Student: How does a nanobody grip a helical surface where greasy side chains sit right beside charged and polar ones? That is the problem posed by this target, a polymerase beta nucleotidyltransferase domain-containing protein from Campylobacterales.

The target sequence is: MSESTIIDTLKQIKERYHLPELYLFGSYAKHTNHAKSDIDVAVKLEKTDAFLLIRVMQEIQERLNVKVDLVQLRDRMNPYLKKTILEEGIRV

The starting nanobody is: EVQLVESGGGLVQPGRSLTLSCAASGFDFSVNGSGWYRQAPGKQRELVAAILKSNTKYADSVKGRFTISRDNAKNSIYLQMNSLRPEDTALYYCAAQRLYEPTEYWGQGTQVTVSS

In silico complex, binder last:
């Protein structure tokens, strides 16, 4: 699956759910992905909203037919993961 | 009227397991979002686990120890809690929300206490 297809889908999701920030990171952002790689996505929300998170994750997985790992970008989180998202990710 | 009824809480020793159950009436878990939250004294309520169709989401502090599941025939969700720690002590709530609707439904909570 091409990066452009992933990015276009993520743009539509960002717009549909009015998400403040959405990032592609991990193997797809670094171009080290393989056929069974998960798609790693990070989202910043105005408020923590677990039902919104799982709904967004479900829709991305349905559209792309690939497993998606969706994490919330938070002020207090694992600092190495935060660095990976912000420095190596593609902001959508 | 939506009702969510939790059960399965109790006092257990560290390292042991508990299973929480939540049965719903007036709400269909098979097509809507649901999950477990917990609140310890003096702390904010936090997500523990959520489920929507085949997708699950867990708090980092419980990954690998807790498992959420759903039984559509019984219209119930469960939280299997393994390797319990004193830090897991809290009031655990079943929560649910229909797709694309803002209303959140909450159970009364079931107490889990992990203590020697």
């Amino acid at each position: 699956m091409s990066e452009s297809t992933i990015i276009d889908t993520l743009k539509q999701i960002k717009e549909r759910y009015h998400l403040p920030e959405l990032y592609l990171f991990g193997s797809y952002a670094k171009h080290t992905n393989h056929a069974k790689s998960d798609i790693d996505v990070a989202v910043k929300l105005e408020k923590t909203d677990a039902f919104l998170l799982i709904r967004v994750m479900q829709e991305i997985q349905e559209r792309l037919n690939v497993k998606v790992d969706l994490v919330q970008l938070r002020d207090r989180m694992n600092p190495y993961l935060k660095k990976t998202i912000l420095e190596e990710g593609i902001r959508v | 009227e939506v009702q969510l009824v939790e059960s399965g809480g109790g006092l257990v020793q560290p390292g042991r397991s508990l299973t929480l159950s939540c049965a719903a009436s007036g709400f269909d878990f098979s097509v809507n979002g649901s999950g477990w939250y917990r609140q310890a004294p003096g702390k904010q309520r936090e997500l523990v686990a959520a489920i929507l169709k085949s997708n699950t989401k867990y708090a980092d502090s419980v990954k690998g120890r807790f498992t959420i599941s759903r039984d559509n025939a019984k219209n119930s969700i469960y939280l299997q809690m393994n390797s319990l720690r004193p830090e897991d002590t809290a009031l655990y709530y079943c929560a649910a929300q229909r797709l694309y609707e803002p209303t959140e439904y909450w159970g009364q909570g079931t107490q889990v206490t992990v203590s020697s």

Tutor: It has to cover nonpolar surface without stranding polar groups away from water. Everything said here about structures and binding comes from computed predictions, not measurements. Residues are numbered sequentially along each chain, with no antibody numbering scheme.

Student: What happens with glycine in place of Gln97, in the binder's CDR3?

Tutor: Predicted affinity is lower. Neither the start nor this variant can be placed reliably on the target, so contacts offer no explanation. The start remains the current lead.

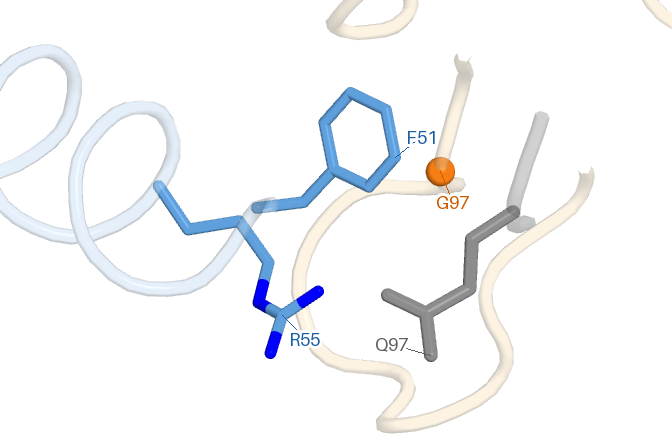
Glycine in place of binder Gln97 near target Phe51 and Arg55, with the old side chain gray, the new one orange and target residues blue. The close-ups each come from a single predicted structure, whose polar contacts are dashed; the text counts only contacts that most of the models share.

Student: And aspartate in place of Gly35, in CDR1?

Tutor: That is a predicted loss. It adds a charge where there was no side chain, but the docking stays too uncertain to assign a cause.

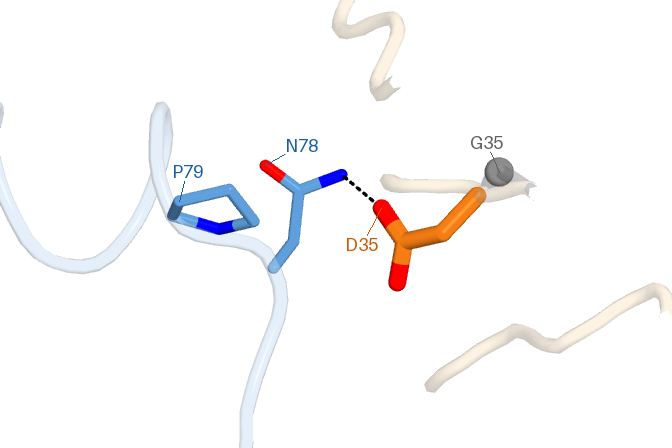
Aspartate in place of binder Gly35 near target Asn78 and Pro79, with the old binder laid onto the new pose.

Student: What about arginine in place of Gly33 in CDR1, together with valine in place of Tyr100 in CDR3?

Tutor: The pair lowers predicted affinity. No dependable binding geometry emerges, and either edit could be responsible.

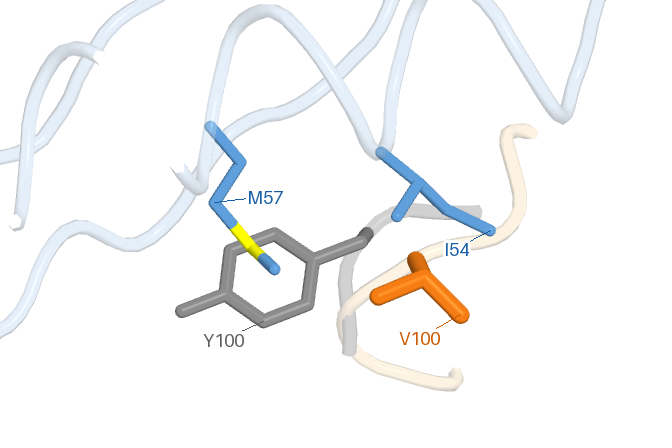
Valine in place of binder Tyr100 near target Ile54 and Met57, with the old binder laid onto the new pose.

Student: How does glutamate in place of Ala95, in CDR3, fare?

Tutor: It gives a predicted loss against the start. A carboxylate is much harder to bury than a methyl group, though the unresolved complex cannot show whether that matters here.

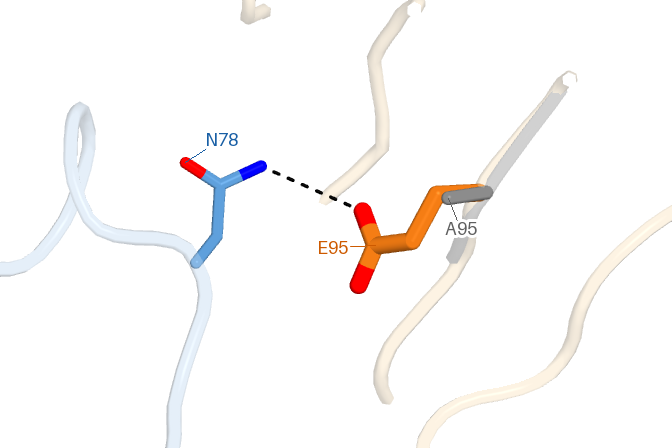
Glutamate in place of binder Ala95 near target Asn78, with the old binder laid onto the new pose.

Student: Suppose CDR2 has isoleucine in place of Leu52 and isoleucine in place of Asn55?

Tutor: Predicted affinity falls. There are no trustworthy contacts to interpret, and the effects of the two edits cannot be separated.

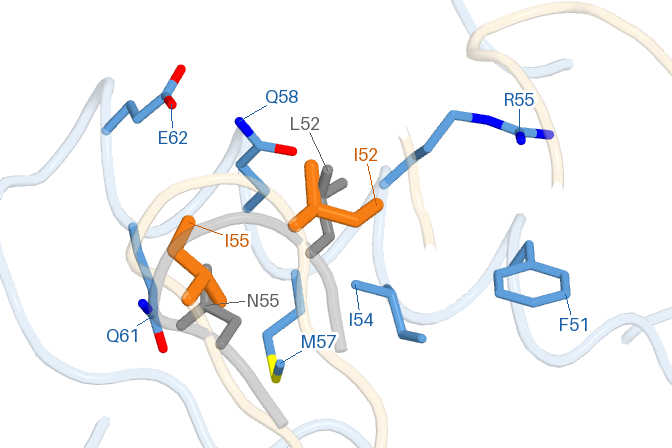
Isoleucine in place of both binder Leu52 and Asn55, with target Phe51, Ile54, Arg55, Met57 and Gln58 among the residues drawn.

Student: What does tryptophan in place of Gln97 do?

Tutor: It brings a predicted loss, with the binder's placement still in doubt. Both the smallest and the largest side chain thus fall short of glutamine here.

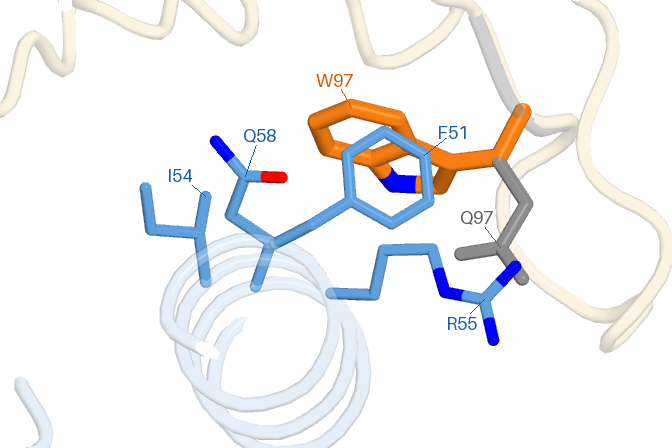
Tryptophan in place of binder Gln97 near target Phe51, Ile54, Arg55 and Gln58, with the old binder laid onto the new pose.

Student: And asparagine in place of Ser34, in CDR1?

Tutor: Predicted affinity is lower with this larger polar side chain. The modelled complex is too uncertain to say why.

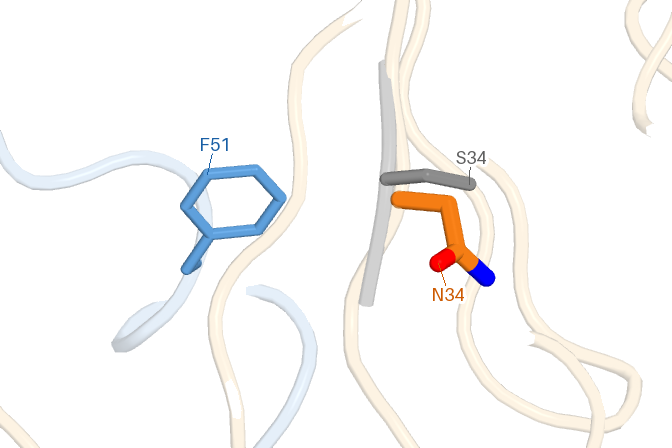
Asparagine in place of binder Ser34, shown with target Phe51.

Student: What about glycine in place of Ser34, combined with tryptophan in place of Asn55?

Tutor: The result is a predicted loss. One edit adds flexibility and the other bulk, but with both made together and no settled docking, neither can be singled out.

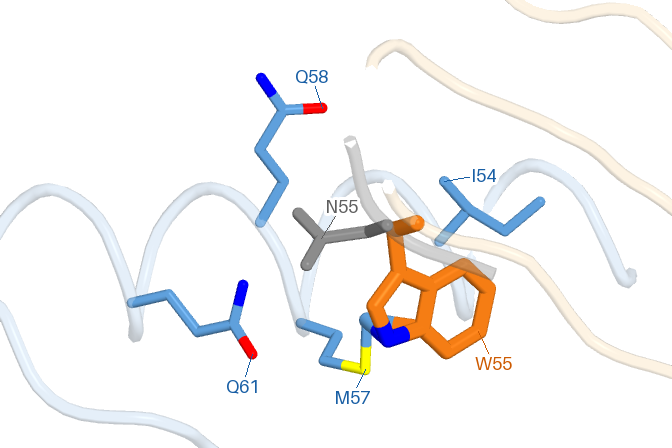
Tryptophan in place of binder Asn55, shown with target Ile54, Met57, Gln58 and Gln61.

Student: How about tryptophan in place of Leu52?

Tutor: Predicted affinity drops, so the start is still the current lead. The large ring may fit less well than leucine, but no reliable contacts support that guess.

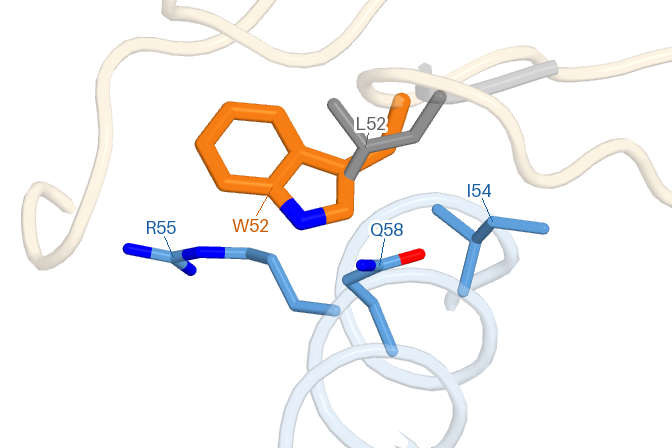
Tryptophan in place of binder Leu52, shown with target Ile54, Arg55 and Gln58.

Student: And methionine in place of Arg98, in CDR3?

Tutor: Predicted affinity is essentially unchanged. This variant can be placed on the target, unlike the start, but its methionine only grazes target Arg55. The edit is not kept.

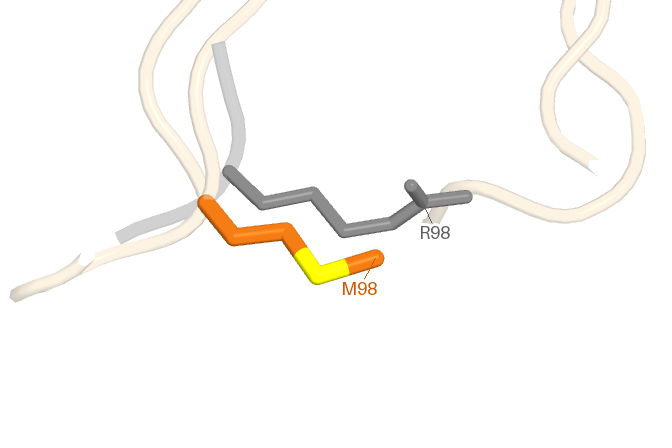
Methionine in place of binder Arg98, with no target residue close enough to be drawn.

Student: What happens with valine in place of Asn55?

Tutor: A large predicted gain makes this variant the current lead. Where the asparagine had no definable partners, valine rests against target Ile54, Met57 and Gln58. A compact nonpolar side chain plausibly covers this largely greasy patch without the cost of stripping water from an amide. Isoleucine and tryptophan are hydrophobic too, but each came with a second edit, so their losses could reflect either their size or that companion.

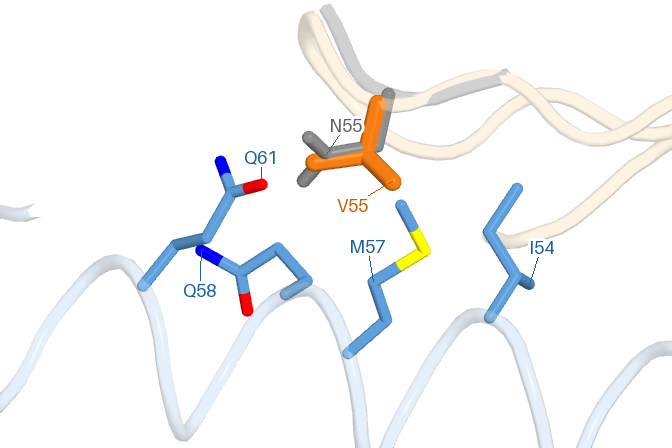
Valine in place of binder Asn55, shown with target Ile54, Met57, Gln58 and Gln61.

Student: On that background, what does alanine in place of Gly33 do?

Tutor: Predicted affinity is higher, and alanine joins Val55 in the current lead. Glycine only brushes target Phe51, whereas alanine sits against it. The added methyl probably fills a small gap by the ring, and the gain comes even though binder Tyr100 loses its packing against target Arg55.

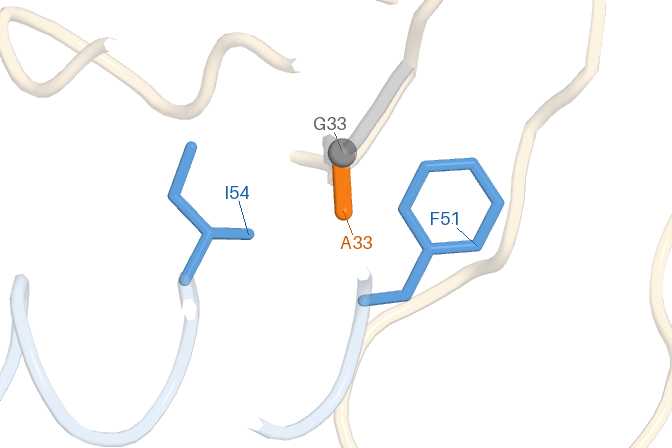
Alanine in place of binder Gly33, shown with target Phe51 and Ile54.

Student: And aspartate in place of the binder's Ala50, in CDR2?

Tutor: That is a large predicted loss, so alanine stays. It makes only light contact with target Phe51 and Ile54, yet with aspartate the complex no longer has a reliable arrangement. A charge beside those nonpolar groups is probably expensive to bury. Even a position with little contact can be very selective.

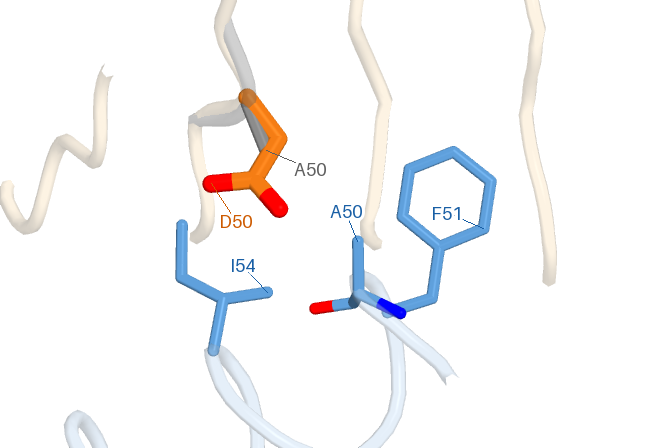
Aspartate in place of binder Ala50 near target Ala50, Phe51 and Ile54, with the variant laid onto the earlier design's pose.

Student: How does histidine in place of Lys53, also in CDR2, compare?

Tutor: Its predicted affinity is lower, and lysine is retained. Both side chains lie against target Gln58, so the contacts do not explain the difference.

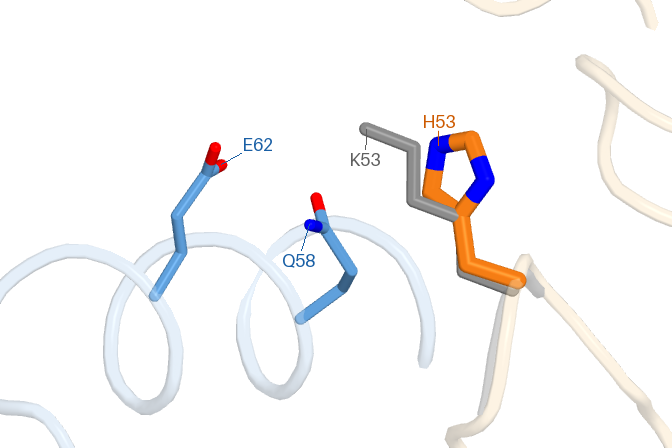
Histidine in place of binder Lys53, shown with target Gln58 and Glu62.

Student: What about leucine in place of Lys57 in CDR2, with tyrosine in place of Leu99 in CDR3?

Tutor: Together they give a predicted gain, and both enter the current lead. Binder position 57 trades lysine's hydrogen bond to the backbone of target Leu70 for nonpolar contact with target Leu53 and Met57. At position 99, tyrosine keeps leucine's packing against target Arg55 and adds hydrogen bonds to target Arg16 and Tyr17. Binder Gln97 and Arg98 also gain backbone hydrogen bonds with target Arg55. Leucine seems suited to the greasy patch and tyrosine to its polar border, but neither edit is isolated, so the credit belongs to the pair.

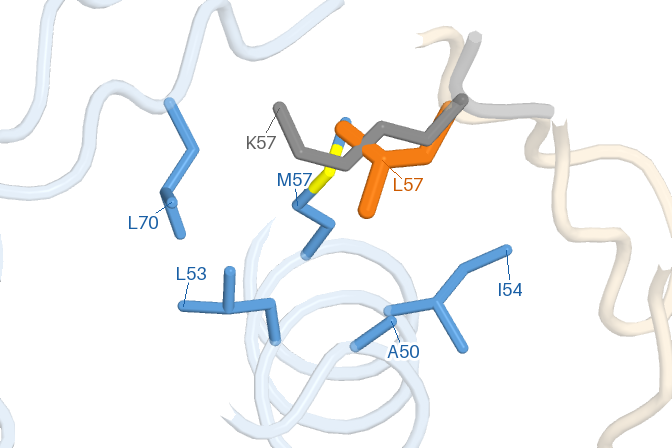
Leucine in place of binder Lys57, shown with target Ala50, Leu53, Ile54, Met57 and Leu70.

Student: And arginine in place of Tyr100?

Tutor: Predicted affinity stays about level, and the edit is not carried forward. Tyrosine hydrogen-bonds to target Arg16, while arginine puts a positive charge near that positive residue. Binder Tyr99 also loses its hydrogen bond to target Tyr17. These changes look unfavorable, so the contacts do not account for the tie.

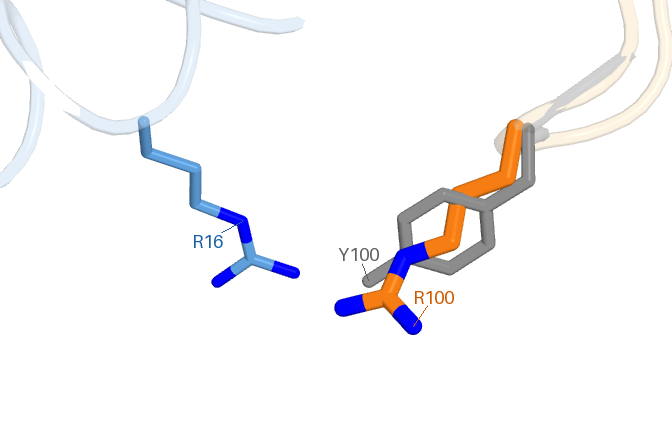
Arginine in place of binder Tyr100, shown with target Arg16.

Student: Which design is best overall?

Tutor: The one carrying Ala33, Val55, Leu57 and Tyr99. Its predicted affinity is far higher than the start's, though confidence in its modelled interface is only moderate.

Its sequence is: EVQLVESGGGLVQPGRSLTLSCAASGFDFSVNASGWYRQAPGKQRELVAAILKSVTLYADSVKGRFTISRDNAKNSIYLQMNSLRPEDTALYYCAAQRYYEPTEYWGQGTQVTVSS

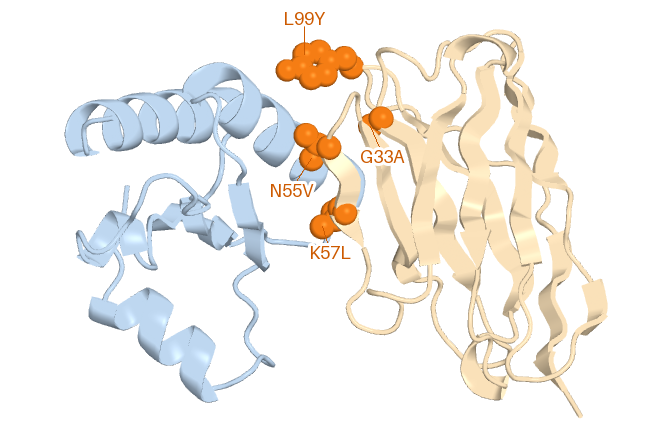
The whole final complex, with the target pale blue, the binder pale orange and the side chains that differ from the start as orange spheres.

Student: So what does this target want from a binder?

Tutor: The predictions favor modestly sized nonpolar side chains over the target's hydrophobic helix face. Binder Val55 has the clearest support, and together with Leu52 and Leu57 it covers target Leu53, Ile54, Met57 and Gln58, with binder Lys53 also against that glutamine. Target Phe51 is surrounded by binder Ala33, Ala95, Gln97 and framework Tyr37, while framework Leu47 meets target Ala50.

At the polar border, they favor neutral hydrogen-bonding groups: binder Gln97 and the CDR3 backbone for target Arg55, binder Tyr99 for target Arg16 and Tyr17, and binder Tyr100 for target Arg16, although position 100 tolerates arginine. Binder Glu104 lies near target Asp49, a possible repulsion that no variant tests.

Above all, the predictions argue against a negative charge at binder position 50, beside the hydrophobic patch. With less structural evidence, they also disfavor acidic residues at binder positions 35 and 95, tryptophan at 52 or 97, glycine at 97, asparagine at 34 and histidine at 53.